# Mutating a helical minibinder against a UspA domain protein

The target was a UspA domain-containing protein from Cnidaria, and the sequence used may represent only one domain of it. Its binding site spanned a helical stretch, neighbouring strands and several loops.

Target sequence: MASKGNLNLLCVDGSSHSDRAFEWYSSHYHREGDRIGICTIHEIPYVPMGLYEDGLMLSEAAYPQLLNDSVNKSKEICETFKQRCLDIAKVNPEIYCITAEDSVGNTICKVAKDNNASTIIIGQRGLGAIRRTLLGSVSDYVVHHSHIPTIVVPATQ

The binder was an 81-residue miniprotein that met this site with two helices.

Starting sequence: GVPELEAQIRETQRQIRRVKRRLRRKGVRIIQNYFDNLDRISDEEHMRQLLVAWRKARKRLIRLYRREHRLRQRVEEILNQ

All structures and effects on binding described here came from computational prediction, not from laboratory measurement. At each step, a script mutated the best design so far.

## Step 1: Leu51→Gln

Judged against the starting design, Leu51→Gln conferred improved predicted binding. Both side chains, on the binder's second helix, rested against target Pro64, so the contacts did not explain the gain. A polar amide may simply have suited a partly exposed position. The mutation was kept.

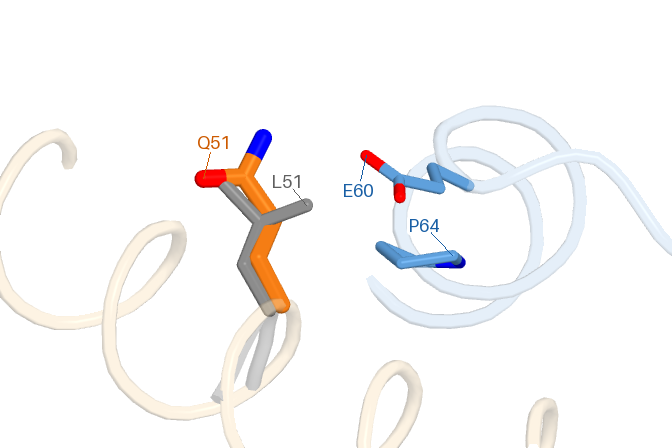
Leu51→Gln near target Glu60 and Pro64, with the old side chain in gray, the new one in orange and target residues in blue. Throughout, dashed lines are the polar contacts of just the one model drawn; the text goes by what most predictions agree on, which may be fewer bonds.

## Step 2: Leu50→Glu

Leu50→Glu was likely detrimental to binding, relative to the best design so far. This second-helix position still lay against target Leu67, and binder His46 gained contact with target Val71. A carboxylate, however, had replaced a hydrocarbon beside a nonpolar partner, and the cost of stripping water from that charge was a plausible cause. Leu50 was retained.

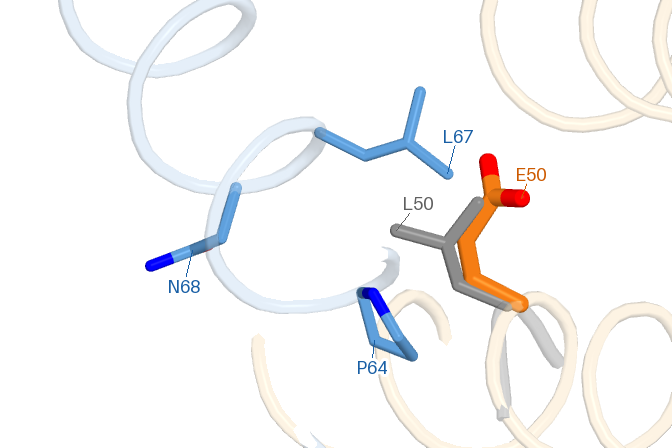
Leu50→Glu beside target Pro64, Leu67 and Asn68.

## Step 3: Arg66→Gln

Arg66→Gln was predicted to leave binding about unchanged. The arginine, on the second helix, had only grazed target Leu51, and glutamine found no lasting partner. There was apparently little to lose, and the mutation was not adopted.

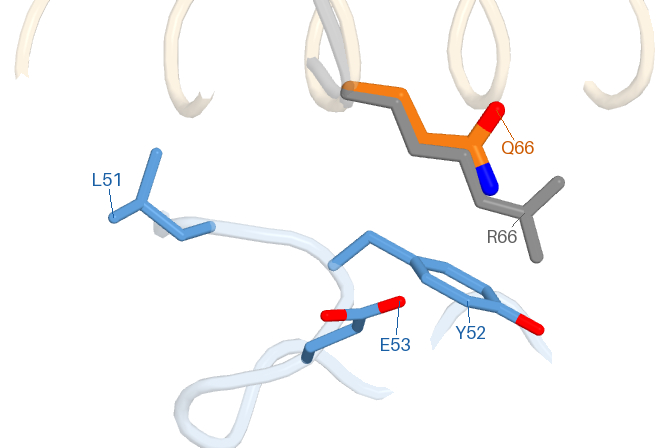
Arg66→Gln near target Leu51, Tyr52 and Glu53.

## Step 4: Trp54→Tyr

The Trp54→Tyr mutant was classified as reducing predicted affinity. From the second helix, tryptophan had reached target Val47, Leu58, Glu60, Tyr63 and Pro64 and hydrogen-bonded to the backbone of Ser59. Tyrosine kept only Glu60, Tyr63 and Pro64. Its smaller ring probably could neither span the site nor reproduce the indole's hydrogen bond. Trp54 stayed.

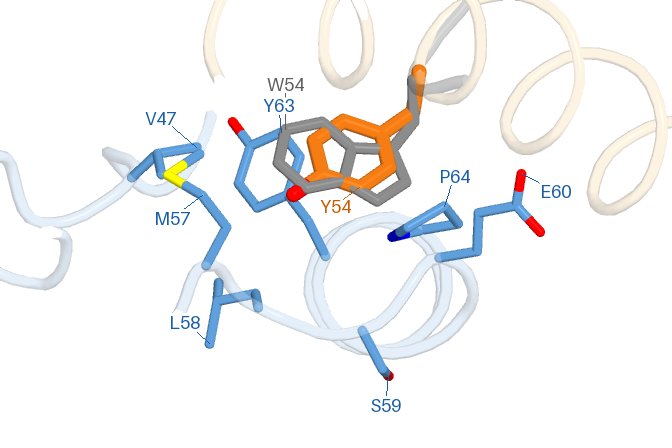
Trp54→Tyr among target Val47, Met57, Leu58, Ser59, Glu60, Tyr63 and Pro64.

## Step 5: Arg24→Tyr + Ile31→Lys + Leu61→Tyr

With Arg24→Tyr + Ile31→Lys + Leu61→Tyr, the complex was expected to form far less readily. The binder could no longer be placed reliably, so its new contacts were unknown. On the first helix, Arg24 had hydrogen-bonded to the backbone of target Ala100 and Glu101, and Ile31 had nestled among target His42, Ile44 and Val71. Leu61, on the second, had just brushed target Val47. A charge in the largely nonpolar site of Ile31 was a reasonable suspect, but no mutation was tested alone. All were discarded.

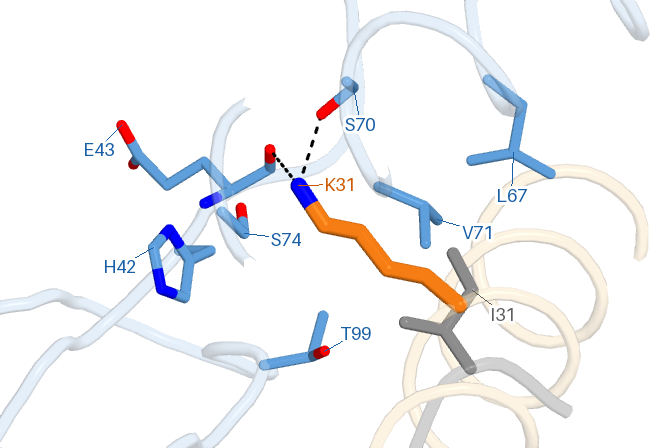
Ile31→Lys with target His42, Glu43, Leu67, Ser70, Val71, Ser74 and Thr99.

## Step 6: Arg24→His + His46→Phe + Tyr65→Leu

Compared with the best design so far, Arg24→His + His46→Phe + Tyr65→Leu improved modelled binding. His24 kept the hydrogen bond to the target's Glu101 backbone, gave up that to Ala100 and leaned on Ile44. On the second helix, Phe46 settled against target Val71, which histidine had scarcely reached. Further along, Leu65 exchanged tyrosine's contacts with target Gly50 and Leu51, including a backbone hydrogen bond, for Met49 and Leu58. Binder Lys20 also shifted from target Val47 to Met49.

Better nonpolar contact may have been the common benefit, although no single mutation could be credited. All three were carried forward.

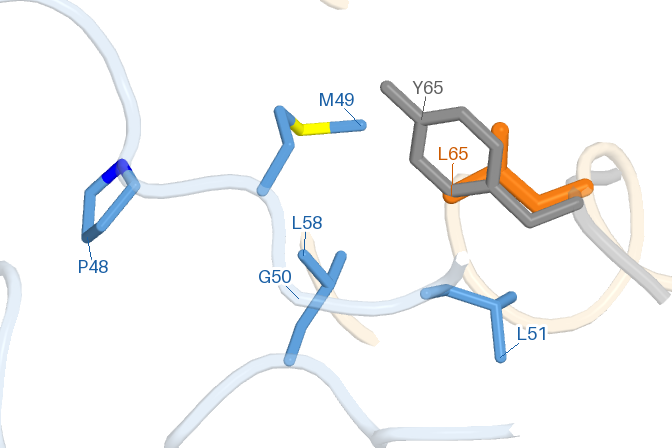
Tyr65→Leu beside target Pro48, Met49, Gly50, Leu51 and Leu58.

## Step 7: His24→Gly + Gln32→Asn + Gln51→Trp

His24→Gly + Gln32→Asn + Gln51→Trp was likely harmful to binding. Glycine lost histidine's hold on target Ile44 and Glu101. On the first helix, Gln32 had hydrogen-bonded to the target strand's backbone at Cys97 and Thr99, whereas the shorter asparagine reached only Thr99. Trp51 added no partner beyond target Pro64, and binder Trp54 lost its bond to target Ser59. A looser grip by the first helix could have explained the decline, but the effects were inseparable. The set was dropped.

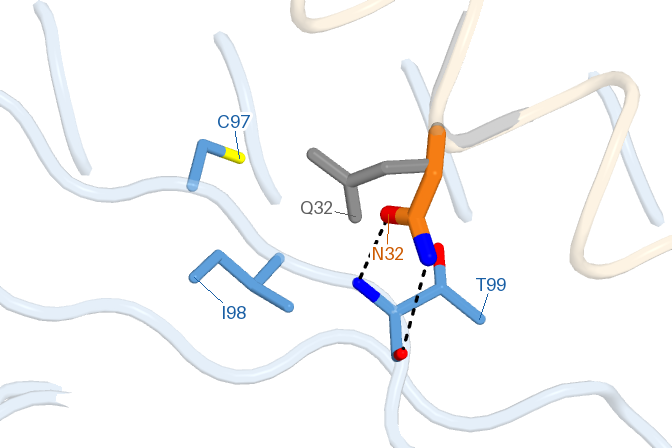
Gln32→Asn along target Cys97, Ile98 and Thr99.

## Step 8: Leu38→Trp

Leu38→Trp was predicted to leave the binder about as effective as the best design so far. In the loop between the helices, either residue lay against target Lys75. Binder Phe35 picked up target Ser74, but the larger ring itself found no new partner, which may be why its bulk brought nothing. Leu38 remained.

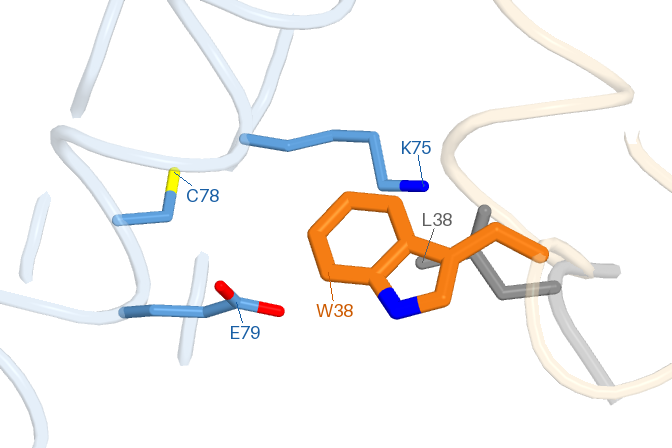
Leu38→Trp near target Lys75, Cys78 and Glu79.

## Step 9: Arg66→Tyr

The Arg66→Tyr mutant was classified as neutral for predicted affinity. Arginine had now been skimming target Met57, and tyrosine made no persistent contact. Elsewhere, target Lys75 lost its packing with binder Tyr34 and its salt bridge with binder Asp43, at no evident cost. As in step 3, position 66 appeared peripheral, and arginine was kept.

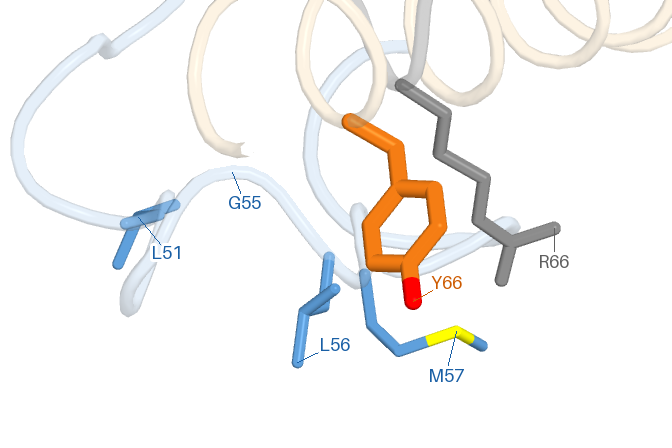
Arg66→Tyr near target Leu51, Gly55, Leu56 and Met57.

## Step 10: Gly27→Leu

With Gly27→Leu, the complex was expected to form more readily. Glycine, on the first helix, had hardly reached target Ile44. Leucine engaged Ile44, Tyr63 and Leu67, apparently filling a hydrophobic gap between a target loop and helix. Leucine also favors helical structure more than glycine does, which may have helped. This became the best design so far.

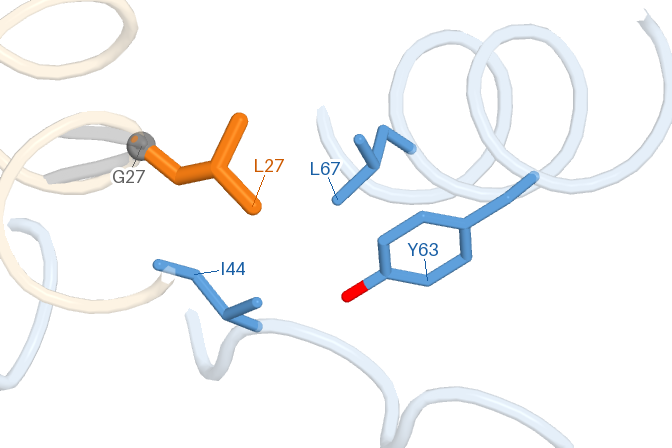
Gly27→Leu among target Ile44, Tyr63 and Leu67.

## Step 11: Phe35→Leu

Judged against that design, Phe35→Leu conferred no appreciable change in predicted binding. The first-helix phenylalanine had touched target His42, Val71, Ser74, Lys75 and Cys97. Leucine kept only the last two, while binder Gln32 gained a hydrogen bond to target Thr99. A smaller hydrophobic residue seemed sufficient, but offered no advantage, and Phe35 stayed.

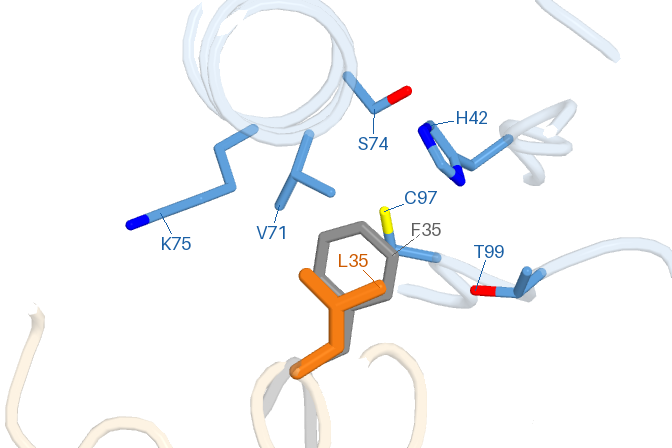
Phe35→Leu with target His42, Val71, Ser74, Lys75, Cys97 and Thr99.

## Step 12: Phe35→Leu + Leu61→Met + Arg66→Gln

Phe35→Leu + Leu61→Met + Arg66→Gln was likely neutral for binding. Leu35 behaved as before, and position 66 remained clear of the target. Met61 preserved leucine's contact with target Met49 but lost Leu58. Since the other two mutations had each been neutral alone, methionine was probably tolerated too. None was adopted.

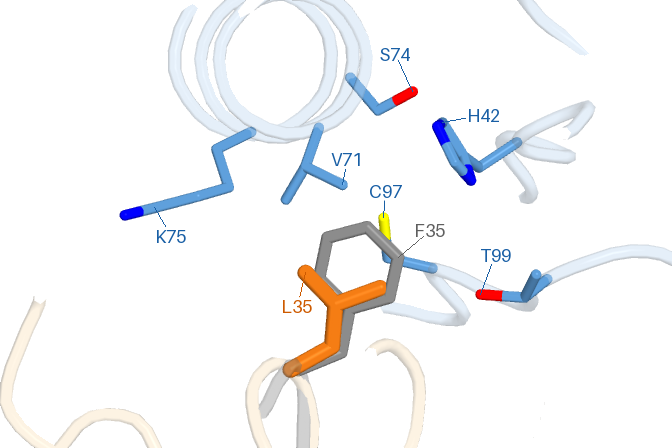
Phe35→Leu, from the triple mutant, with target His42, Val71, Ser74, Lys75, Cys97 and Thr99.

## Step 13: Val28→Met

Val28→Met was predicted to leave binding much as it was. Valine, on the first helix, had sat against target Ile44, Thr99 and Glu101. Methionine missed Thr99, and binder His24 lost its hydrogen bond to the Glu101 backbone, which suggested that neither interaction was essential. Val28 was retained.

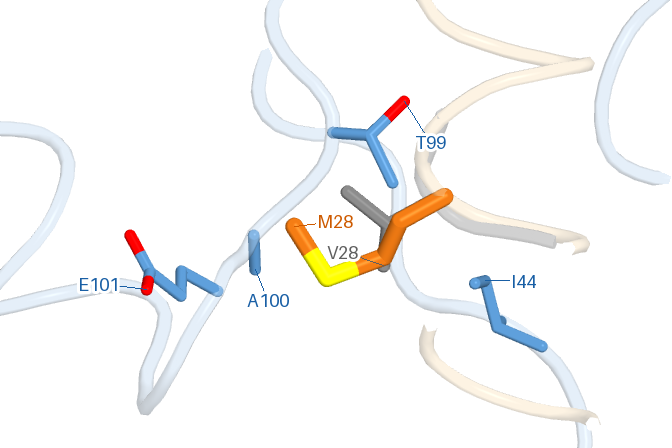
Val28→Met beside target Ile44, Thr99, Ala100 and Glu101.

## Step 14: Leu27→Val + Asp43→Asn + Arg55→Ala

The Leu27→Val + Asp43→Asn + Arg55→Ala mutant was classified as roughly neutral for predicted affinity. Val27 still met target Ile44 and Leu67 but fell short of Tyr63. On the second helix, Asn43 traded a marginal contact with target Lys75 for a hydrogen bond to Asn68, while Ala55 gave up arginine's salt bridge with target Glu60. The losses were either minor or offset by gains, and the set was not kept.

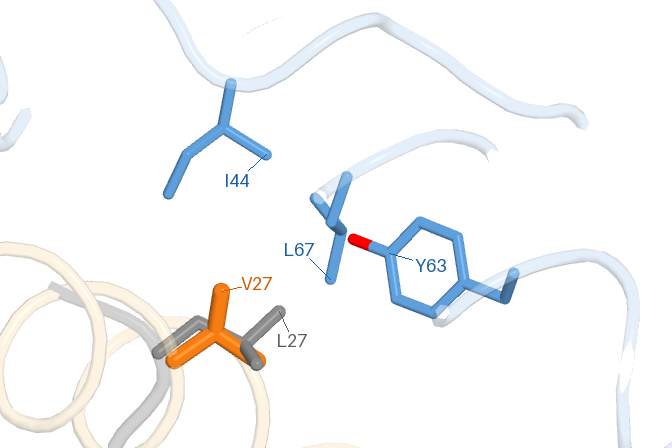
Leu27→Val among target Ile44, Tyr63 and Leu67.

## Step 15: Val28→Ala

With Val28→Ala, the complex was expected to form about as readily as before. Alanine touched only target Glu101, and the His24 hydrogen bond again disappeared. With both larger and smaller replacements tolerated, exact fit seemed unimportant here. Valine stayed.

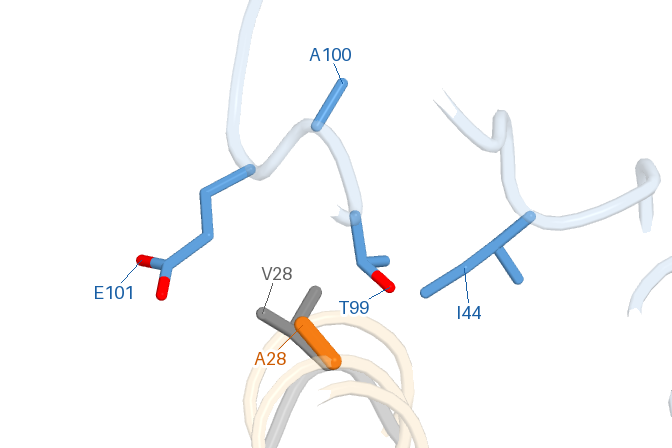
Val28→Ala beside target Ile44, Thr99, Ala100 and Glu101.

## Step 16: Leu27→Glu + Tyr34→Ser + Asp43→Ile

Relative to the best design so far, Leu27→Glu + Tyr34→Ser + Asp43→Ile diminished modelled binding. Glu27 hydrogen-bonded to target Tyr63 and stayed near Leu67, but lost Ile44. Ser34, on the first helix, kept a hydrogen bond to target Lys75 without tyrosine's packing against Val71 and Lys75. Ile43 only grazed target Asn68. Charge in the hydrophobic gap and loss of the ring were both plausible causes, and the mutations were discarded.

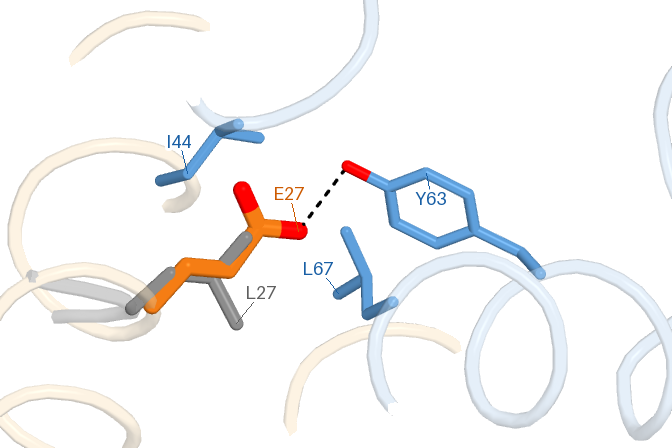
Leu27→Glu among target Ile44, Tyr63 and Leu67.

## Step 17: Val28→Asn + Phe35→Asp + Trp54→Ile

Val28→Asn + Phe35→Asp + Trp54→Ile was likely severely detrimental to binding. Asn28 formed hydrogen bonds to the backbone of target Thr99 and Ala100, and Asp35 replaced phenylalanine's broad packing with a salt bridge to target Lys75. Ile54 kept target Leu58, Tyr63 and Pro64 but lost Val47 and the backbone bonds to Ser59 and Glu60. Binder Gln32 also released target Cys97. The new polar interactions apparently could not repay these losses. Step 4 made position 54 a suspect, though its share was unknown. The set was rejected.

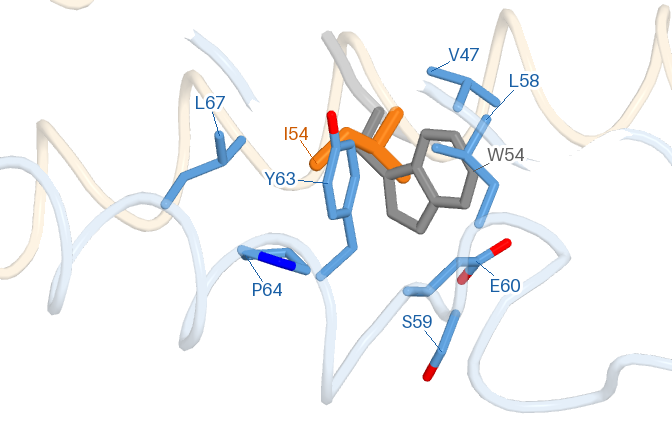
Trp54→Ile with target Val47, Leu58, Ser59, Glu60, Tyr63, Pro64 and Leu67.

## The final design

The best design overall came from step 10 and carried Arg24→His + Gly27→Leu + His46→Phe + Leu51→Gln + Tyr65→Leu. Its predicted binding was far better than that of the starting design, and its interface was modelled with confidence.

Final sequence: GVPELEAQIRETQRQIRRVKRRLHRKLVRIIQNYFDNLDRISDEEFMRQLQVAWRKARKRLIRLLRREHRLRQRVEEILNQ

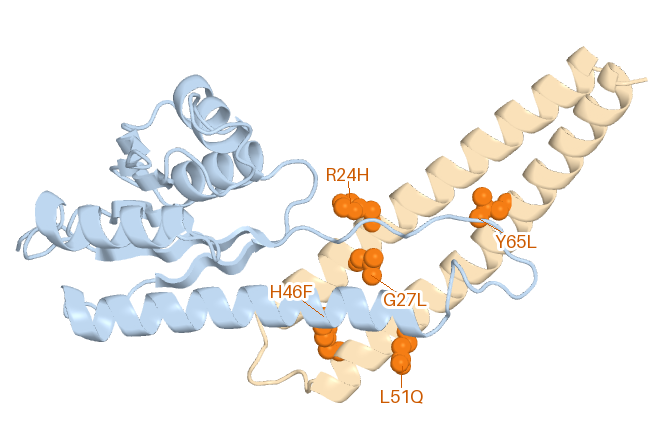
The final complex, with the target in pale blue, the binder in pale orange and side chains that differ from the start as orange spheres.

## What the target wanted from a binder

The predictions favored nonpolar cover over target Ile44, Tyr63, Leu67 and Val71. Single mutations supported leucine at binder positions 27 and 50. They also supported tryptophan at 54, where it filled the site beside target Tyr63 and Pro64 and bonded to the adjoining loop's backbone. At the edge of this site, glutamine was preferred to leucine at binder position 51.

Evidence from combined mutations favored His24, Phe46 and Leu65 as a group, and was consistent with keeping hydrophobic Ile31, aromatic Tyr34 and Gln32, whose amide reached the target strand's backbone. Binder position 35 accepted phenylalanine or leucine, while positions 28, 38 and 66 tolerated changes in size.

The changes to avoid were smaller residues at binder position 54 and charges facing the nonpolar surface, shown directly at 50 and suggested at 27, 31 and 35. New hydrogen bonds and salt bridges did not rescue predicted binding in the designs that surrendered the most hydrophobic contact.